# Shaping a nanobody against YjbL

The target is the UPF0738 protein YjbL from Heyndrickxia, or possibly one domain of it. The site spans strands bearing hydrophobic side chains, along with neighboring helices and loops, and includes several acidic residues.

Target sequence: MRKIIELGRPEWEGDTLVLHCSDPSVSLEHLRPCGQMIVDSDACAFIYLAEVDGEDDYTYLFLPVPVWHGLRSAVLEHKRVVAVSKDAKLELVQLEDEFRYLLENIRGNSNYGNKMLENVEAIFSVE

Starting nanobody: DVQLVESGGGLVQPGGSLRLSCAASGFTGIFQIMGWFRQAPGKEREFIGAINGNRGTTYYADSEQGRFTISRDNSKNTLYLQMNSLRPEDTAVYYCAKLLEAGRRPIGAFDVLYWGQGTLVTVSS

All structures here are modeled, so every effect on binding is a prediction, not a measurement. Residues are numbered sequentially along each chain, without an antibody numbering scheme. Each variant is made from, and compared with, the best design so far, called the template.

## CDR3 along the target's strands

What happens when binder Glu101, which touches target Val39 and Tyr112 and hydrogen bonds to Ser41 and the Val39 backbone, changes to Leu?

The variant comes out far behind in the prediction, with no reliable placement on the target. Leucine's side chain cannot form hydrogen bonds, so lost polar contact with target Ser41 is a likely cause.

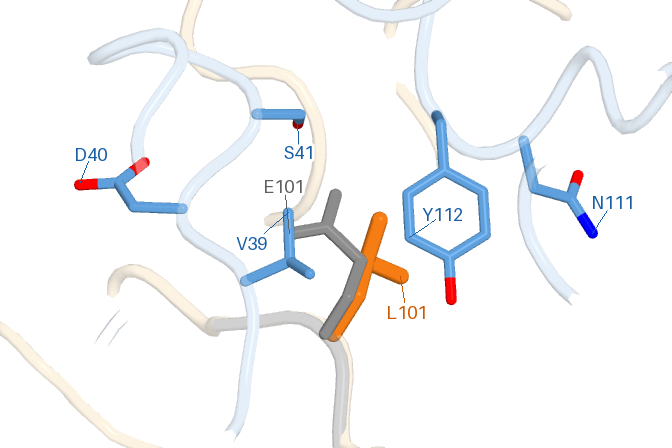
Binder Glu101 to Leu near target Val39, Ser41 and Tyr112, with the old side chain gray, the new one orange and target residues blue. These views use one predicted model apiece and draw its polar contacts as dashes; the text goes by what most predictions agree on, which may be fewer bonds.

How does the binder fare with Leu100 to Glu and Phe110 to Pro? The leucine sits among target Ile38, Val39, Asp40, Ile47 and Tyr60, while the phenylalanine rests on target Tyr58 and bonds through its backbone to Tyr60.

The pair falls far behind, and no dependable complex emerges. Glutamate probably buries a charge beside target Asp40, and proline may distort the backbone, but either could be responsible.

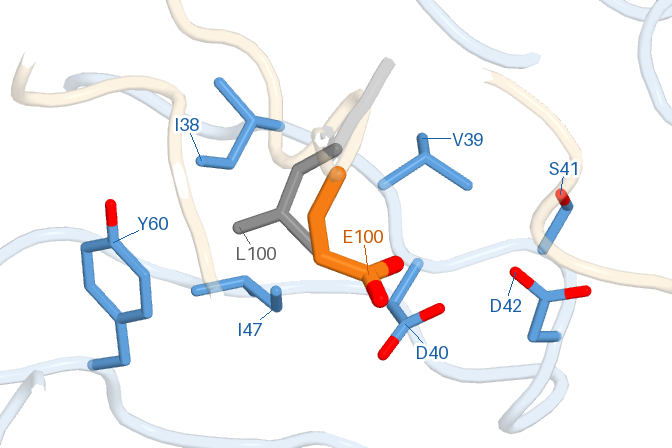
Binder Leu100 to Glu, overlaid on the template's pose, among target Ile38, Asp40, Ile47 and Tyr60.

## CDR1 and CDR2 at the rim

What comes of binder Phe27 to Tyr with Thr57 to Gln, where the ring lies against target Asp42 and the threonine only grazes target Asn111?

The prediction is about level, and the template stays. Binder Tyr27 now just brushes target Asp42, and binder Gln57 remains marginal at target Asn111. Neither new polar group appears to find a partner.

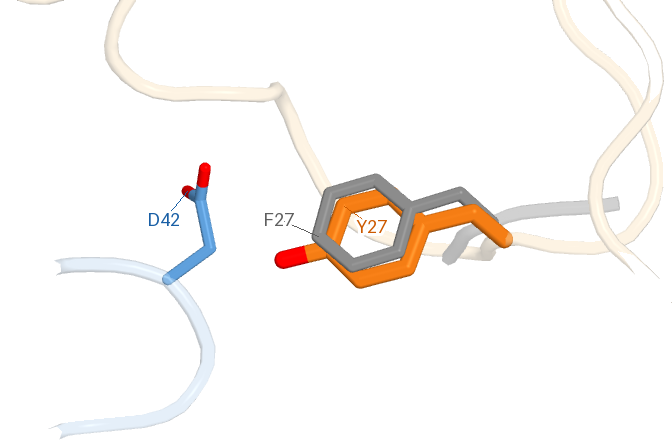
Binder Phe27 to Tyr beside target Asp42.

## CDR3 across the strands and helices

What if binder Leu100 changes to Met and Arg104 to Val? The leucine fills the patch around target Ile38 and Ile47. The arginine forms a salt bridge with target Glu98, lies against Tyr101 and bonds to the Asp97 backbone.

This variant lands far behind, without a credible bound arrangement. Valine cannot keep the salt bridge, and flexible methionine may fit less snugly, though their effects cannot be separated.

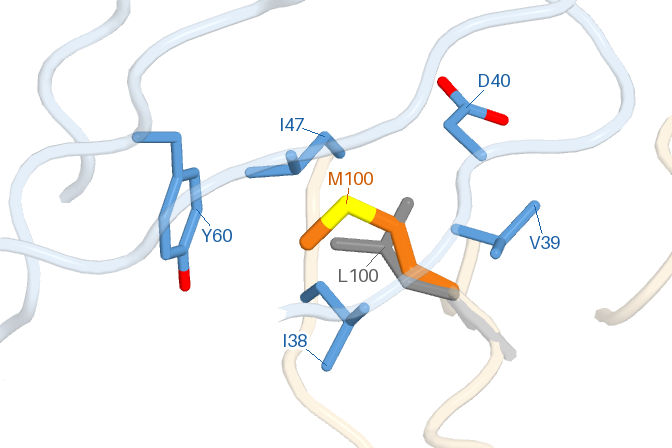
Binder Leu100 to Met among target Ile38, Ile47 and Tyr60.

Binder Leu113 nestles against target Ile4 and Tyr60, so what does changing it to Trp do?

It puts the design far behind in the prediction, and the docking becomes uncertain. Tryptophan is also hydrophobic, which suggests that size or shape is the trouble.

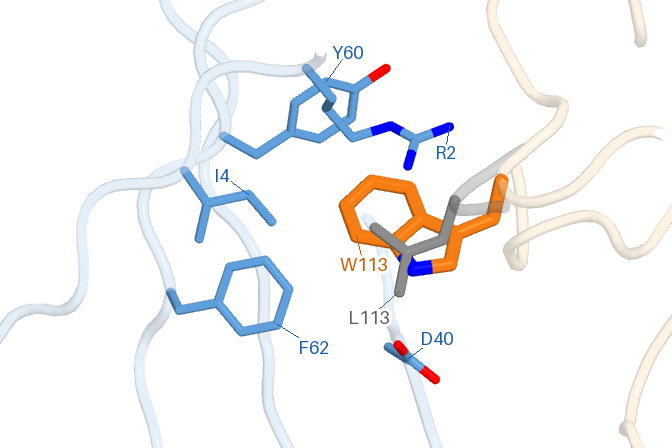
Binder Leu113 to Trp near target Ile4, Tyr60 and Phe62.

What follows from binder Glu101 to Gln with Gly103 to Pro? The glutamate bonds to target Val39 and Ser41, while the glycine scarcely reaches target Met37, Ile38, Tyr101 and Leu102.

The variant comes out ahead and becomes the template. Binder Gln101 keeps those hydrogen bonds and adds one to the backbone of target Asn111, while binder Pro103 settles against target Tyr101, Leu102 and Asn105. Binder Phe31 and Ala102 gain contact with target Asp42 and Ile38, respectively, and binder Arg104 loses its bond to target Asp97.

Glutamine may help by removing a negative charge near an acidic surface, and proline by filling space and stiffening the loop. Neither can take the credit alone.

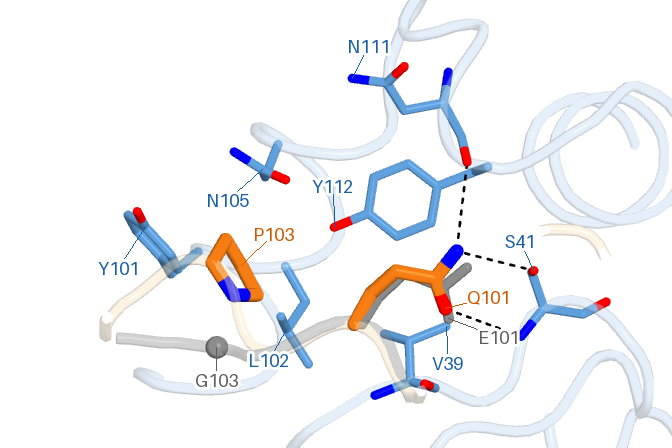
Binder Glu101 to Gln and Gly103 to Pro with target Val39, Ser41, Tyr101, Leu102, Asn105 and Asn111.

Where does binder Ile30 to Leu with Leu113 to Glu lead? The CDR1 isoleucine skims target Asp42, and the leucine now lies against target Ile4 and Phe62.

The design ends up far behind, with no trustworthy fit. A carboxylate against hydrophobic side chains seems the likelier cause, although the CDR1 substitution may contribute.

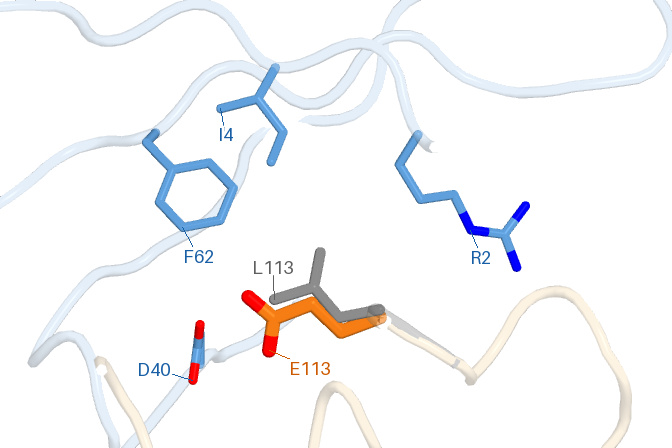
Binder Leu113 to Glu, overlaid on the template's pose, near target Ile4, Asp40 and Phe62.

What is the effect of binder Arg104 to Lys, given that the arginine pairs with target Glu98 and leans on target Tyr101?

The prediction places it far behind and yields no convincing complex. Positive charge alone seems insufficient. Arginine's longer reach and flat guanidinium group may let it engage the acid and the ring together.

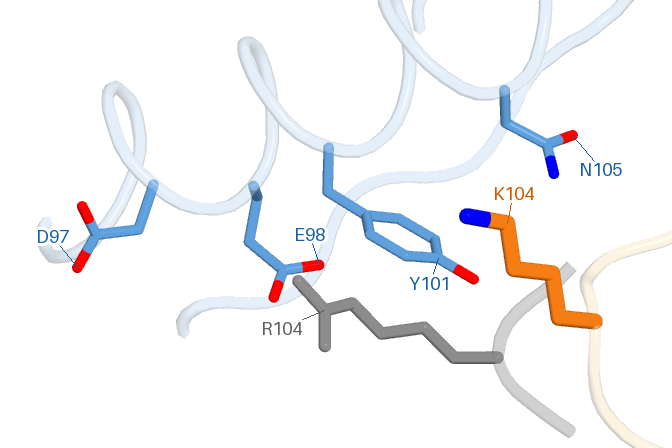
Binder Arg104 to Lys, overlaid on the template's pose, near target Glu98 and Tyr101.

How about binder Leu113 to Tyr, at the contact with target Ile4 and Phe62?

This variant trails far behind, its position on the target unresolved. As with tryptophan, a rigid aromatic ring probably suits the space poorly.

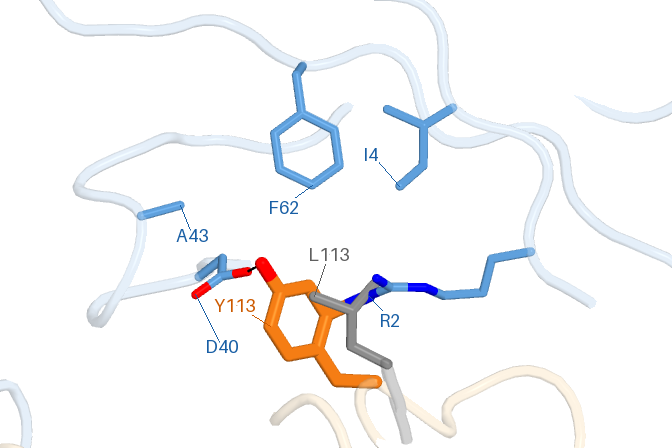
Binder Leu113 to Tyr near target Arg2, Ile4 and Phe62.

What do binder Ala102 to Ser and Leu113 to Val do together, where alanine touches target Ile38 and leucine meets target Ile4 and Phe62?

They leave the design far behind, with no settled binding mode. Serine brings a hydroxyl to a nonpolar contact, and valine may be too short to reach its neighbors. Either could account for the loss.

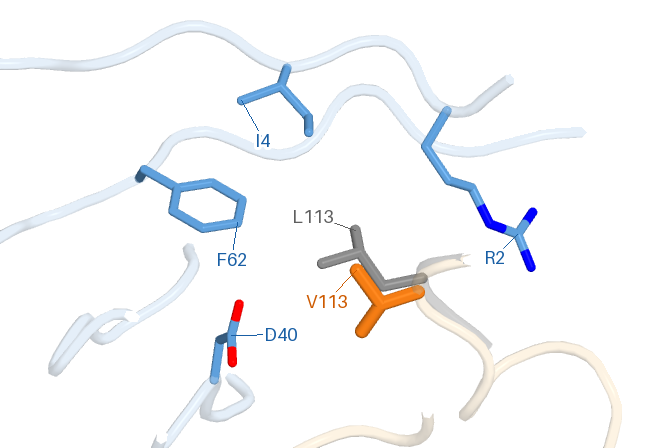
Binder Leu113 to Val, overlaid on the template's pose, near target Ile4 and Phe62.

And if those same contacts are altered by binder Ala102 to Val and Leu113 to Gln?

The result is again far behind, and the nanobody cannot be placed reliably. Valine may crowd target Ile38, while glutamine puts a polar amide on a hydrophobic surface. Their separate costs are unknown.

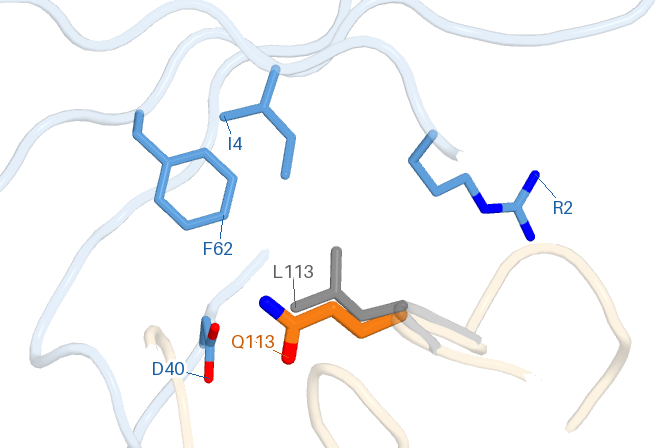
Binder Leu113 to Gln, overlaid on the template's pose, near target Ile4 and Phe62.

## Around target Asn111 and Asp42

Binder Asn52 in CDR2 touches target Asn111 and hydrogen bonds to its backbone, so how does a change to His turn out?

It runs about even with the template and is not carried forward. Binder His52 still touches target Asn111 but lacks the hydrogen bond, and binder Gln32 no longer nestles against that residue. The bond may be dispensable, or the ring's contact may offset its loss.

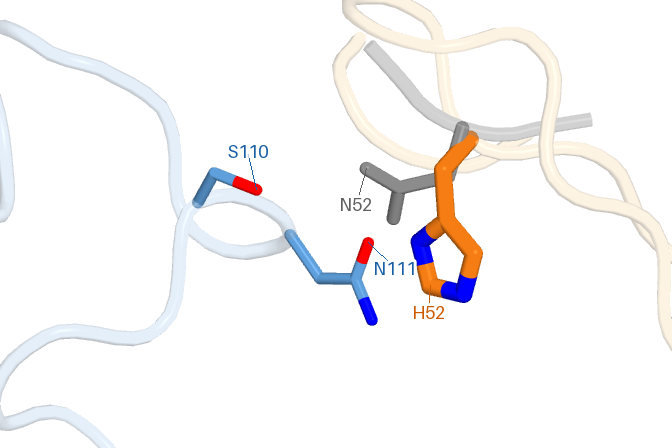
Binder Asn52 to His beside target Ser110 and Asn111.

What results from binder Phe27 to His with Lys98 to Asn? The phenylalanine rests on target Asp42, and the CDR3 lysine forms salt bridges with target Asp40 and Asp42.

The pair comes out far behind, lacking a dependable docked structure. Short, neutral asparagine cannot balance the two acids, which is a plausible cause, though histidine may share the blame.

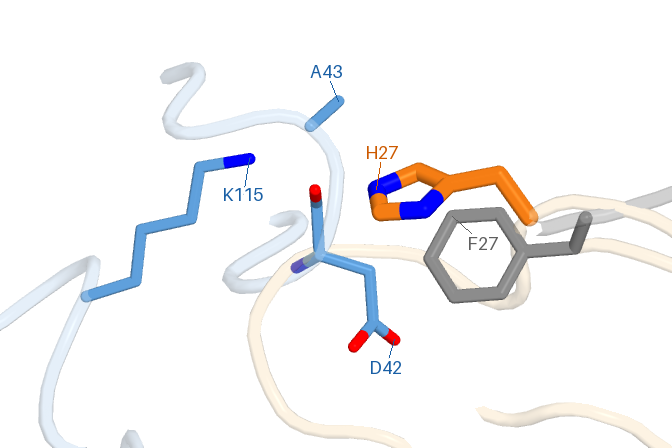
Binder Phe27 to His, overlaid on the template's pose, near target Asp42, Ala43 and Lys115.

## CDR3 from target Arg2 to Glu98

What happens with binder Ala109 to Val, at a residue whose backbone hydrogen bonds to target Arg2?

This substitution comes out ahead in the prediction and joins the template. Binder Val109 keeps the same bond, and in CDR2 binder Arg55 gains a hydrogen bond to target Ser110. The local contacts do not explain the gain, though a branched side chain might steady the loop.

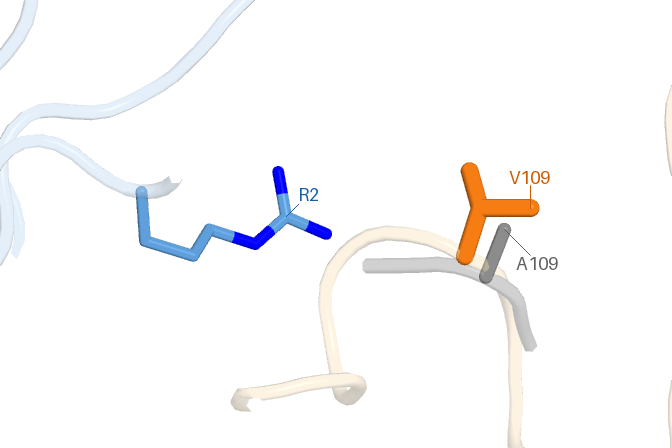
Binder Ala109 to Val beside target Arg2.

How do binder Phe31 to Val and Leu100 to Gly fare? The CDR1 ring touches target Asp42, and the leucine contacts target Ile38, Asp40, Ile47 and Tyr60.

Together they drop far behind, leaving the binding geometry uncertain. Glycine probably empties the hydrophobic patch and loosens CDR3, and losing the ring may add to the cost.

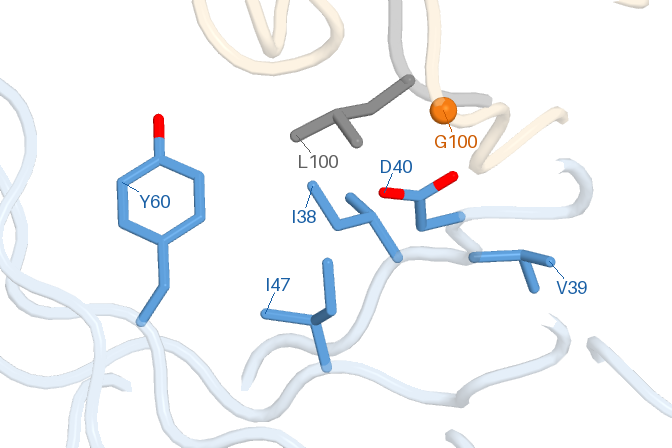
Binder Leu100 to Gly among target Ile38, Asp40, Ile47 and Tyr60.

What about binder Arg104 to Leu, where arginine engages target Glu98 and Tyr101?

The variant finishes far behind, with no clear placement. Leucine might still touch the ring but cannot form a salt bridge. Taken with the lysine result, this suggests that both charge and shape matter.

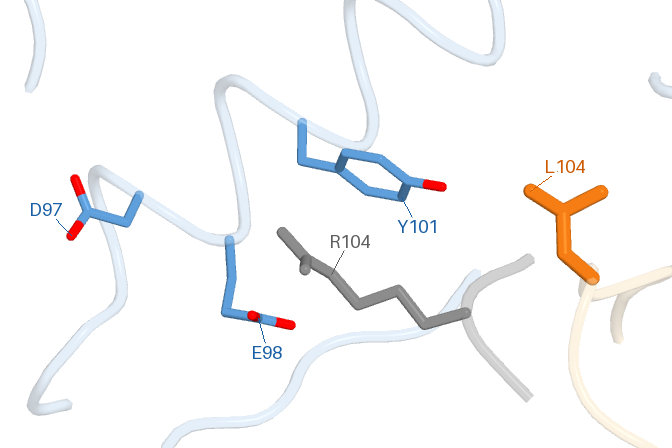
Binder Arg104 to Leu, overlaid on the template's pose, near target Asp97, Glu98 and Tyr101.

## The CDR2 edge

What does binder Asn52 to Tyr do at its hydrogen-bonded contact with target Asn111?

The design comes out far behind in the prediction. The nanobody docks differently, with its Tyr52 touching and hydrogen bonding to target Tyr58. Since histidine is tolerated, the larger tyrosine may simply not fit the original arrangement.

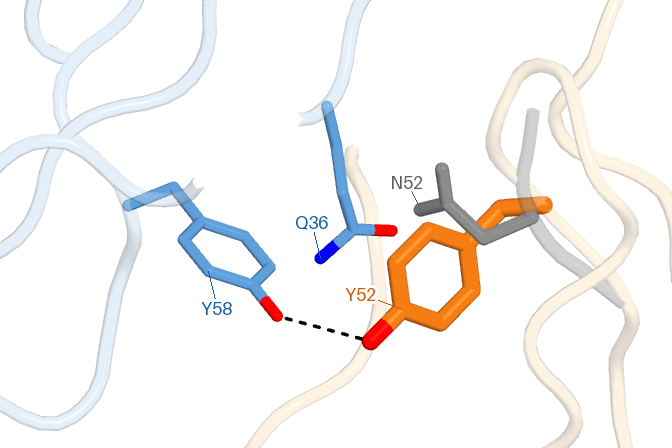
Binder Asn52 to Tyr near target Gln36 and Tyr58, with the template overlaid on the variant's pose.

## The whole interface

The best design carries Glu101 to Gln, Gly103 to Pro and Ala109 to Val. It comes out far ahead of the starting nanobody in the prediction, with a confidently modeled interface.

Final nanobody: DVQLVESGGGLVQPGGSLRLSCAASGFTGIFQIMGWFRQAPGKEREFIGAINGNRGTTYYADSEQGRFTISRDNSKNTLYLQMNSLRPEDTAVYYCAKLLQAPRRPIGVFDVLYWGQGTLVTVSS

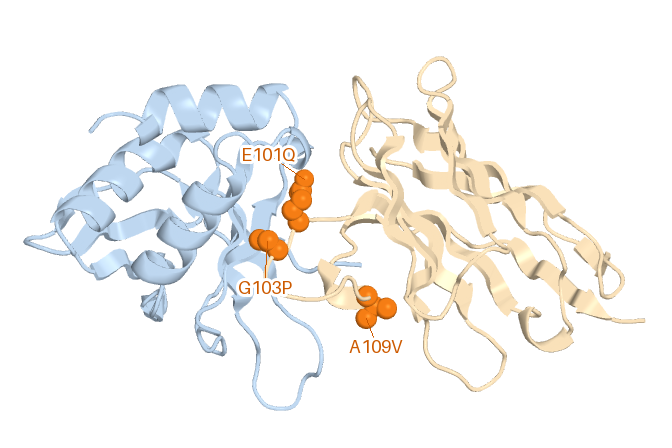
The final complex, with the target pale blue, the binder pale orange and side chains that differ from the start as orange spheres.

The predictions favor an interface carried by CDR3. On the binder, they favor leucine at 113 against target Ile4 and Phe62, and arginine at 104 against target Glu98 and Tyr101. Binder position 101 suits a hydrogen-bonding side chain near target Ser41, best as glutamine together with proline at 103, and valine is preferred to alanine at 109.

Paired substitutions suggest, less firmly, keeping binder Leu100 in the hydrophobic patch, a small binder Ala102 against target Ile38, and binder Lys98 by target Asp40 and Asp42. The rim accepts some changes without gain. The binder substitutions to avoid, on these predictions, are aromatic rings at 113 and probably shorter or polar residues there, leucine at 101, lysine or leucine at 104, and tyrosine at 52.